The target is the tryptophan synthase alpha chain.

Target sequence: MNRYQETFKRLSCLKEGCFIPFVVLGDPSLETSIKIIETLIKSGADALEIGIPFSDPLADGPTVQKSNLRALSKNNTFFEYFKILKQLRKKNKKLPIGILIYANLVYNQGIDNFYFQCFNSGLDSVLIADVPIEESKIFYNIANKYKINPIFICPPDADADFLYKISLYAQGFIYVLSRPGVTGIKNNTIALPRDFINKIKKYNSVPLLQGFGISNPKQIKEAISSGLSGVICGSAIINIIEKYLNQEKKMIKEIKKFTHLLKLSTKLE

Starting nanobody, numbered sequentially along the chain: EVQLVESGGGLVQTGDSLRLSCAASGSTSPFQVAAWFRQAPGKQRELVARVFLDGSTNYADFAKVRFTISRDTAKQTVYLQMSSLRPEDTAVYYCAVVVDGDPYWGQGTQVTVSS

This is the structural model for those sequences.
Amino acid sequence: MNRYQETFKRLSCLKEGCFIPFVVLGDPSLETSIKIIETLIKSGADALEIGIPFSDPLADGPTVQKSNLRALSKNNTFFEYFKILKQLRKKNKKLPIGILIYANLVYNQGIDNFYFQCFNSGLDSVLIADVPIEESKIFYNIANKYKINPIFICPPDADADFLYKISLYAQGFIYVLSRPGVTGIKNNTIALPRDFINKIKKYNSVPLLQGFGISNPKQIKEAISSGLSGVICGSAIINIIEKYLNQEKKMIKEIKKFTHLLKLSTKLE
Amino acid sequence: EVQLVESGGGLVQTGDSLRLSCAASGSTSPFQVAAWFRQAPGKQRELVARVFLDGSTNYADFAKVRFTISRDTAKQTVYLQMSSLRPEDTAVYYCAVVVDGDPYWGQGTQVTVSS
């Protein structure tokens, strides 16, 4: 049984949702990024999603784009990133660890070599941010060769043909994009309709996690009560990093407090 | 070219068991994924079960206790063992596989469970 299956089984028994923080590796530096990740784990992260820095992160919003720029300014190498990921695995045997990466970085490494490095580093999943499922065949095949879970994004307007395709290919979890409300968008923009969640569940039995726009306990409680298995929280954590760039001790303290608060919000009882 | 043929469907009574088979021809590559879906009249097609290359399985909630998916890699065949059948299990059952990254679907086999 893979690390995602073990984790979701455990959380289901505890009646908790899965909390997955997202950060960009090397933001604000490799050294501080390691401390941030360790803090996220100790504060209740059930799995990790780690972004590999990229110059054109067009699938990401402005907060995450700035995080990529800060990480790139340090001129770290691909080898250094994977050395850190391997050390993270060594310290955390059971924790699911996934990466988010853009296709050009995978191509530059060589697709087979990239997935071999993921396997050798003990990673559990890869999400290629700018490759839709219709164009994912070669990545899917090589991910399976190295037993890496291919993570797919389900858009809020997915049709039946898309849902059938994702139901065959999805492993680990499905990343479900949130949908903004019509009027008053800012006050209730990330709640997914229950009937859409139920529709996805009829096509698929892997856990569904809501991404984008998760920033507070109320949103997490709504996501879990709607039938999602958990949430992915990125920009809210990255905002803390950005706010306290020159105050590392306070940055870590605020990340600890925030992560603990959000993890507690996944508990159903 | 991979072609899938389902068999084993039919008319049964509540409480009966039934075994569906899906045989693939035209490929020597192993299934990366094999799955059963079902579609009741007037409803959308829904997942029943999947089995992955590593032998791990996923089941829909309604199937977890009563149904078992399995595969015979030497025969390129996928099975669905169904027990304790109920009228709400009445549907066309479809086999699907992924081979070398490409999806293939069977034509379906009818299962009808009478009261």
């Amino acid at each position: 049984m893979n690390r995602y299956q073990e984790t979701f089984k455990r959380l289901s028994c505890l009646k908790e949702g899965c909390f997955i923080p997202f950060v960009v590796l090397g933001d604000p530096s490799l050294e501080t990024s390691i401390k941030i990740i360790e803090t996220l784990i100790k504060s209740g992260a059930d799995a990790l999603e780690i972004g590999i820095p990229f110059s054109d992160p067009l699938a990401d919003g402005p907060t995450v784009q700035k995080s990529n720029l800060r990480a790139l300014s340090k001129n770290n190498t691909f080898f250094e990133y994977f050395k850190i990921l391997k050390q993270l695995r060594k310290k955390n045997k059971k924790l699911p660890i996934g990466i988010l990466i853009y296709a050009n970085l995978v191509y530059n490494q060589g697709i087979d070599n990239f997935y071999f490095q993921c396997f050798n580093s003990g990673l559990d999943s890869v999400l290629i941010a700018d490759v839709p499922i219709e164009e994912s065949k070669i990545f899917y095949n090589i991910a399976n060769k190295y037993k890496i879970n291919p993570i797919f994004i389900c858009p809020p307007d997915a049709d039946a043909d898309f849902l059938y395709k994702i139901s065959l290919y999805a492993q680990g979890f499905i990343y479900v994009l949130s949908r903004p409300g019509v009027t008053g968008i800012k006050n209730n923009t990330i709640a997914l309709p229950r009937d859409f969640i139920n529709k996805i569940k009829k096509y698929n039995s892997v856990p569904l996690l809501q991404g984008f726009g998760i920033s507070n306990p109320k949103q997490i409680k709504e996501a879990i009560s709607s039938g999602l298995s958990g949430v992915i929280c990125g920009s809210a954590i990255i905002n803390i990093i950005e706010k306290y760039l020159n105050q590392e001790k306070k940055m870590i303290k605020e990340i600890k407090k925030f992560t603990h608060l959000l993890k507690l919000s996944t508990k159903l009882e | 070219e991979v072609q899938l043929v389902e068999s084993g469907g039919g008319l049964v009574q509540t409480g009966d068991s039934l075994r569906l088979s899906c045989a693939a021809s035209g490929s020597t590559s192993p299934f990366q994924v094999a799955a059963w879906f079902r579609q009741a009249p007037g409803k959308q097609r829904e997942l029943v079960a999947r089995v992955f290359l590593d032998g791990s399985t996923n089941y829909a909630d309604f199937a977890k206790v009563r149904f078992t998916i399995s595969r015979d890699t030497a025969k390129q065949t996928v099975y669905l063992q169904m027990s304790s059948l109920r009228p709400e299990d009445t549907a066309v059952y479809y086999c699907a596989v992924v081979v070398d990254g490409d999806p293939y679907w069977g034509q379906g086999t009818q299962v009808t469970v009478s009261s």

All structures and binding effects here were computed, and none has been tested experimentally.

## Round 1: position 54

The first substitution put tryptophan in place of the binder's Asp54, a CDR2 residue with no steady target contact. The predicted verdict was an improved binder, and it became the parent sequence.

Trp54 hydrogen-bonded to the backbone of the target's Asn144 and lay against Lys147, while the binder's Leu53 and Arg50 picked up contacts too. The large indole ring probably bridged a gap that aspartate could not.

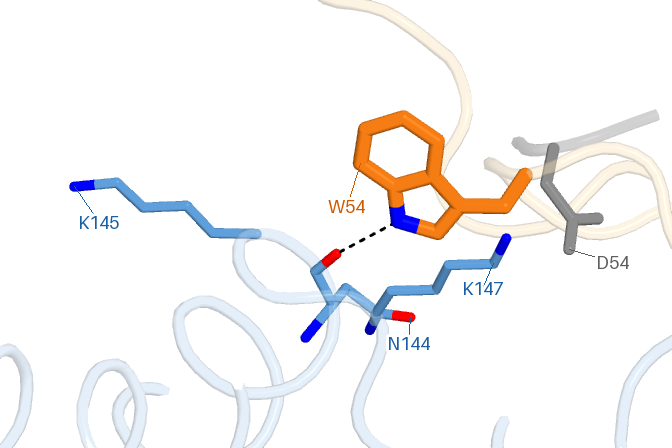
Tryptophan (orange) in place of Asp54 (gray), with the target's Asn144, Lys145 and Lys147 in blue. Dashes in these pictures mark polar contacts in a single prediction; the text counts only contacts that most of the models share.

## Round 2: positions 32 and 54

Leucine went in place of CDR1's Gln32, which rested on the target's Tyr140 and hydrogen-bonded to Asn141, and aspartate in place of Trp54, the partner of Asn144 and Lys147. With both present, the predicted hold loosened.

Leu32 touched the same residues without the hydrogen bond, and Asp54 again found no steady partner. Either loss could have mattered.

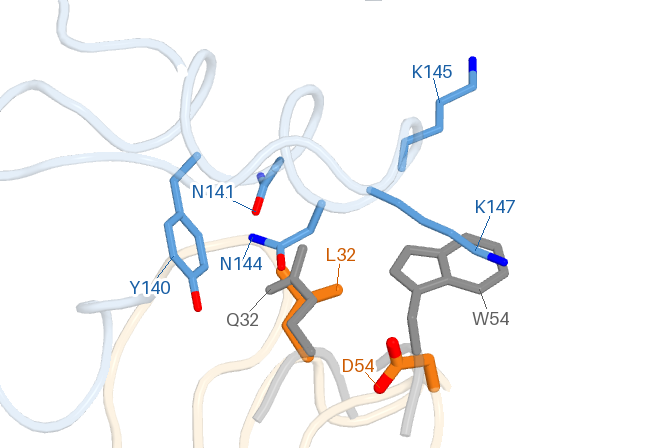
Leucine at 32 and aspartate at 54, near the target's Tyr140, Asn141, Asn144 and Lys147.

## Round 3: positions 50 and 101

Asparagine replaced CDR2's Arg50, which hydrogen-bonded to the target's Asn204 and the backbones of Ser167 and Ala170. Alanine replaced CDR3's Gly101, whose backbone bonded to the target's Asn141 and Tyr169. Modeled engagement persisted about unchanged, and the parent stayed.

Asn50 made no lasting contact, while Ala101 kept both backbone bonds and touched the target's Lys137. Either the arginine's bonds were dispensable or gains elsewhere offset them.

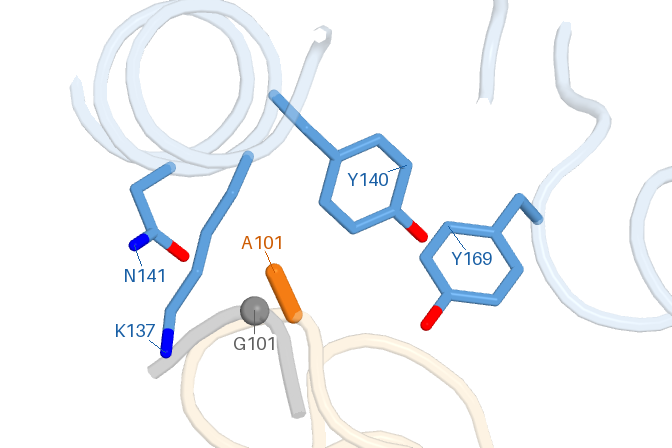
Alanine in place of Gly101, with the target's Lys137, Tyr140, Asn141 and Tyr169.

## Round 4: positions 54 and 58

Glutamate went in place of Trp54, which met the target's Asn144 and Lys147, and leucine in place of CDR2's Asn58, which lay against the target's Ser205. Predicted affinity fell.

Leu58 shifted to the target's Gln5, and Glu54 made no steady contact despite the nearby lysines. Negative charge seemed a poor substitute for the ring, though Leu58 may have shared the blame.

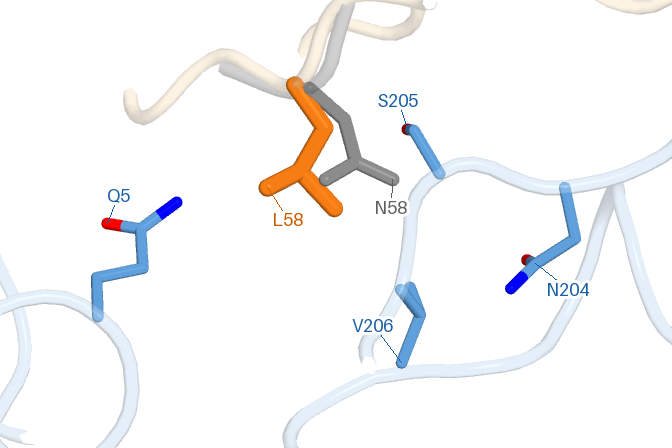
Leucine in place of Asn58, with the target's Gln5, Asn204, Ser205 and Val206.

## Round 5: positions 54 and 59

Aspartate again replaced Trp54, now alongside serine in place of CDR2's Tyr59, which only grazed the target's Ser205. This variant was predicted to bind less tightly than the parent.

Ser59 made the same faint contact, whereas Asp54 lost the target's Asn144 and Lys147. Removing tryptophan was the likelier cause, although it was not tested alone here.

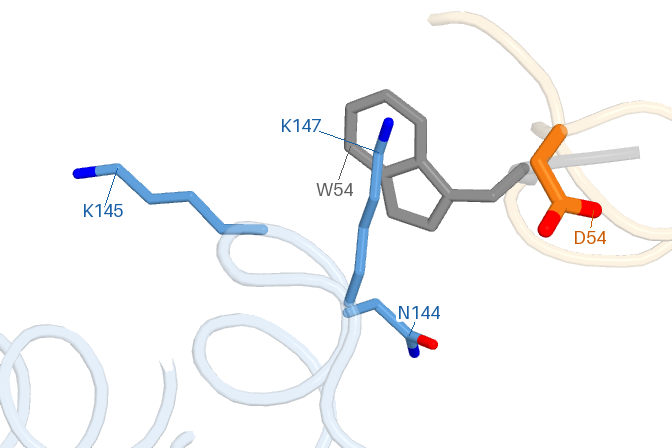
Aspartate in place of Trp54, with the target's Asn144, Lys145 and Lys147.

## Round 6: positions 50 and 101

Tyrosine went in place of Arg50, which bonded to the target's Ser167, Ala170 and Asn204, and aspartate in place of Gly101, which bonded to Asn141 and Tyr169. Carrying both, the binder formed a far weaker predicted interaction than the parent.

The model could not place it reliably on the target, leaving no contacts to explain the drop or single out either substitution.

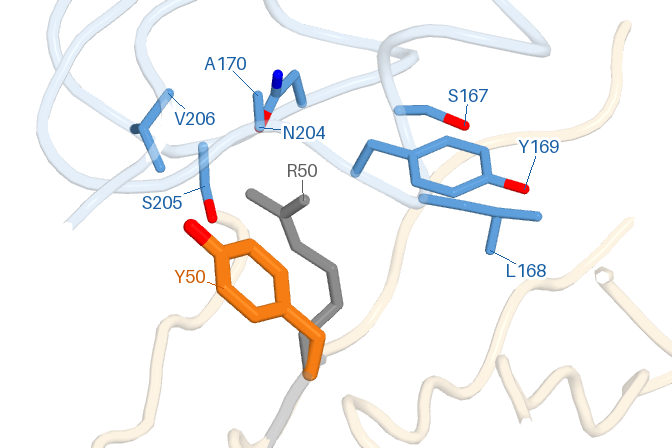
Tyrosine in place of Arg50, laid onto the parent's pose near the target's Ser167, Ala170 and Asn204.

## Round 7: position 101

Tryptophan alone replaced Gly101, the backbone partner of the target's Asn141 and Tyr169. The computed verdict was an impaired binder.

Trp101 spread across the target's Ile133, Ser136, Lys137, Tyr140 and Tyr169. However, the backbone bonds from binder positions 100 and 101 to Asn141 disappeared, and the binder's Val98 left Tyr140. The ring probably gained its packing by displacing a well-seated loop.

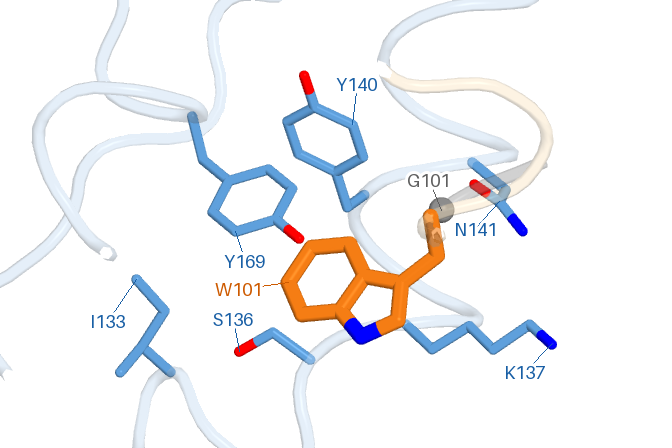
Tryptophan in place of Gly101, among the target's Ile133, Ser136, Lys137, Tyr140, Asn141 and Tyr169.

## Round 8: positions 96 and 100

Leucine went in place of two CDR3 residues: Ala96, which brushed the target's Leu168, and Asp100, whose backbone bonded to the target's Asn141. With these present, the predicted hold loosened sharply.

Leu100 kept that bond and Leu96 pressed against Leu168, but the binder's framework residue Phe37 lost Ser167 and Leu168, and its Gln44 lost Tyr203. Bulk at 96 may have pushed the framework away, though the pair was not separated.

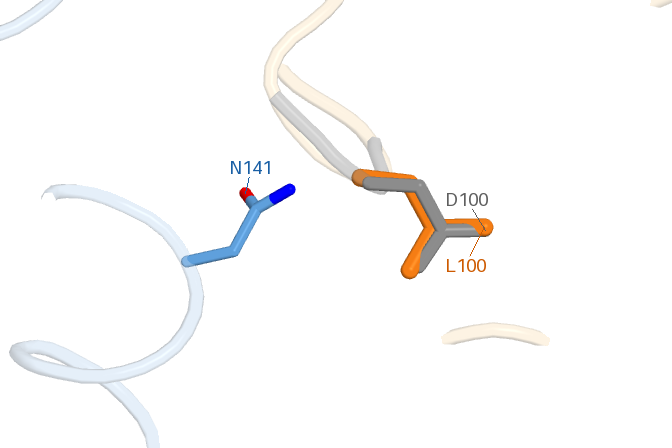
Leucine in place of Asp100, beside the target's Asn141.

## Round 9: positions 56 and 101

Lysine replaced CDR2's Ser56, which skimmed the target's Asn2 and Gln5, and valine replaced Gly101, bonded to Asn141 and Tyr169. Modeled engagement waned steeply.

No trustworthy bound arrangement emerged. Branched valine might have strained a backbone shape that glycine adopts easily, but the lysine could also have been responsible.

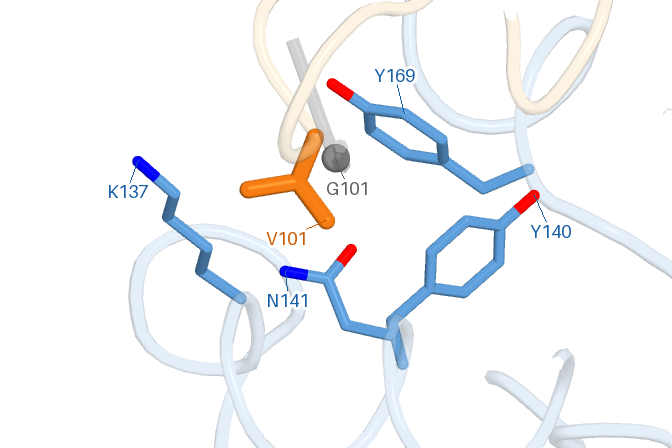
Valine in place of Gly101, with the target's Lys137, Tyr140, Asn141 and Tyr169.

## Round 10: position 98

Methionine went in place of CDR3's Val98, which nestled against the target's Tyr140 and Tyr169. Predicted affinity dropped.

Met98 kept both tyrosines and reached the target's Leu168, but the binder's Phe37 lost that same leucine, and its Arg50 and Leu53 each gave up a contact. Compact valine apparently fit this hydrophobic patch without disturbing its neighbors.

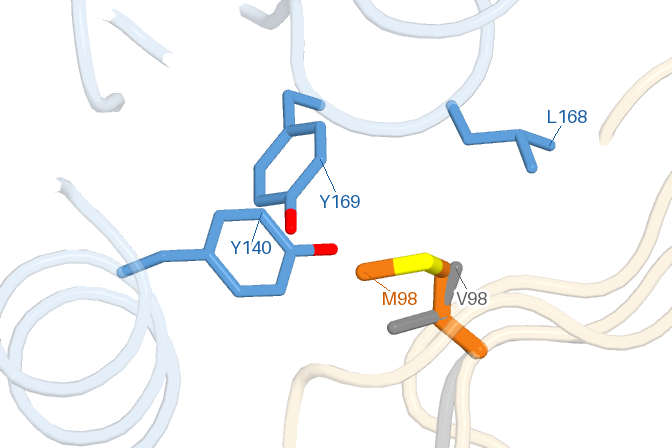
Methionine in place of Val98, with the target's Tyr140, Leu168 and Tyr169.

## Round 11: position 32

Leucine, this time alone, replaced Gln32, which touched the target's Tyr140 and hydrogen-bonded to Asn141. The variant was expected to bind less tightly than the parent.

Leu32 sat against Tyr140 and Asn144 but could not supply the hydrogen bond, and the binder's Trp54 lost its own bond to Asn144. Glutamine's amide probably suited this asparagine-rich stretch of helix better than a hydrocarbon.

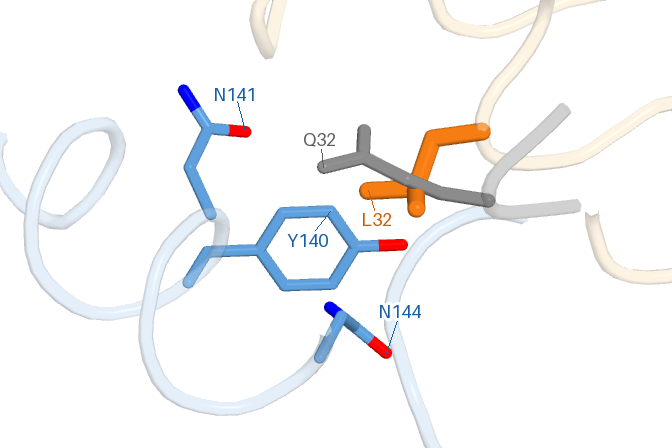
Leucine in place of Gln32, with the target's Tyr140, Asn141 and Asn144.

## Round 12: positions 33 and 53

Alanine went in place of CDR1's Val33, which grazed the target's Tyr140 and Leu168, and glutamine in place of CDR2's Leu53, which leaned on Asn144. Carrying both, the binder formed a stronger predicted interaction and became the new parent sequence.

Ala33 made the same light contacts, and Gln53 only brushed Asn144. The contacts did not explain the gain, and neither substitution could be credited alone.

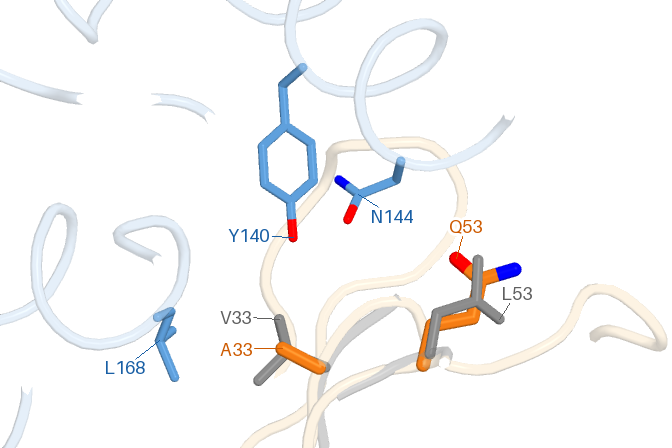
Alanine at 33 and glutamine at 53, with the target's Tyr140, Asn144 and Leu168.

## Round 13: position 52

Leucine replaced CDR2's Phe52, which rested against the target's Gln171. The predicted verdict was an improved binder, and the substitution was carried forward.

Leu52 kept that contact, while the binder's Trp105 lost its contact with Leu168. A smaller side chain may have settled more easily against the target's loop, but the contacts offered no clear reason.

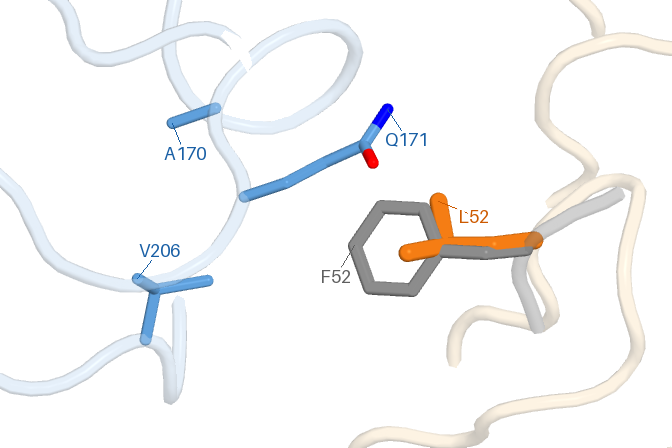
Leucine in place of Phe52, with the target's Ala170, Gln171 and Val206.

## Round 14: position 103

Lysine went in place of CDR3's Pro103, which lightly touched the target's Leu168 and Tyr169. The predicted hold stayed about the same, and proline was retained.

Lys103 lay against the target's Lys165, Leu168 and Tyr169 and added a backbone bond to Tyr169. Greater flexibility, or a positive charge beside Lys165, may have canceled the benefit.

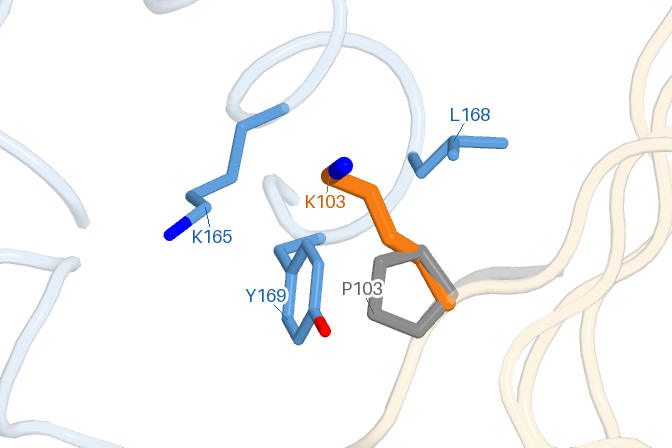
Lysine in place of Pro103, with the target's Lys165, Leu168 and Tyr169.

## Round 15: position 100

Asparagine replaced Asp100, whose backbone bonded to the target's Asn141. Modeled engagement was essentially unchanged, so the parent stayed.

Asn100 kept the same bond, suggesting that the main chain mattered more here than the charge.

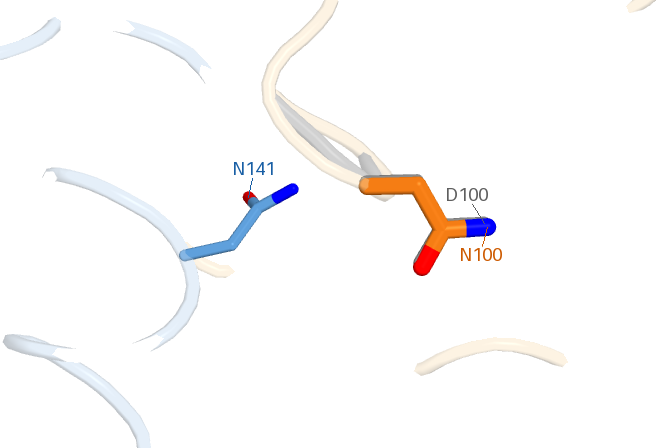
Asparagine in place of Asp100, beside the target's Asn141.

## What this target wants

The best design came from round 13 and carried Ala33, Leu52, Gln53 and Trp54. It was predicted to bind far better than the start, with a confidently modeled interface.

Final sequence: EVQLVESGGGLVQTGDSLRLSCAASGSTSPFQAAAWFRQAPGKQRELVARVLQWGSTNYADFAKVRFTISRDTAKQTVYLQMSSLRPEDTAVYYCAVVVDGDPYWGQGTQVTVSS

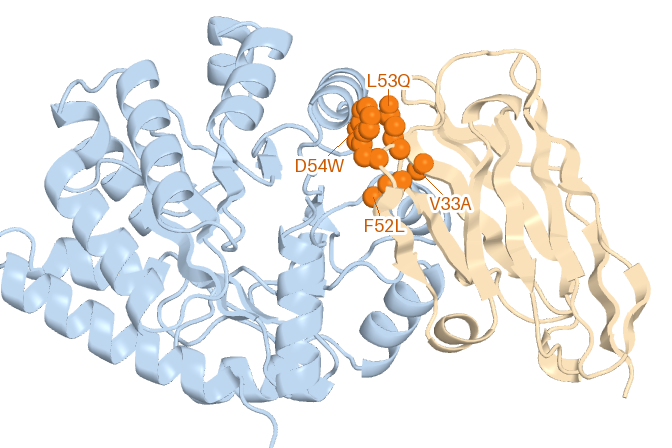
The final complex, with the target pale blue, the binder pale orange and the substituted side chains as orange spheres.

The predictions favor tryptophan at binder position 54, reaching the target's Asn144 and Lys147, and a polar glutamine at 32 for Asn141. They prefer leucine to phenylalanine at 52, and support Ala33 and Gln53 as a pair.

In CDR3, they favor compact side chains: Ala96 and Val98 against the target's hydrophobic patch around Leu168, and glycine, or possibly alanine, at 101. Aspartate and asparagine served equally at 100, where the backbone made the bond.

The binder's framework also carried the modeled interface, with Phe37, Arg45 and Trp105 on the target's Tyr164, and Leu47 bonded backbone to backbone with Lys202. These positions went untested, as did the salt bridge from the binder's Asp102 to Lys137.

The predictions argue against acidic residues at 54, leucine at 32, and extra bulk at 98, 101 and perhaps 96. Added packing in CDR3 tended to cost contacts the binder already had.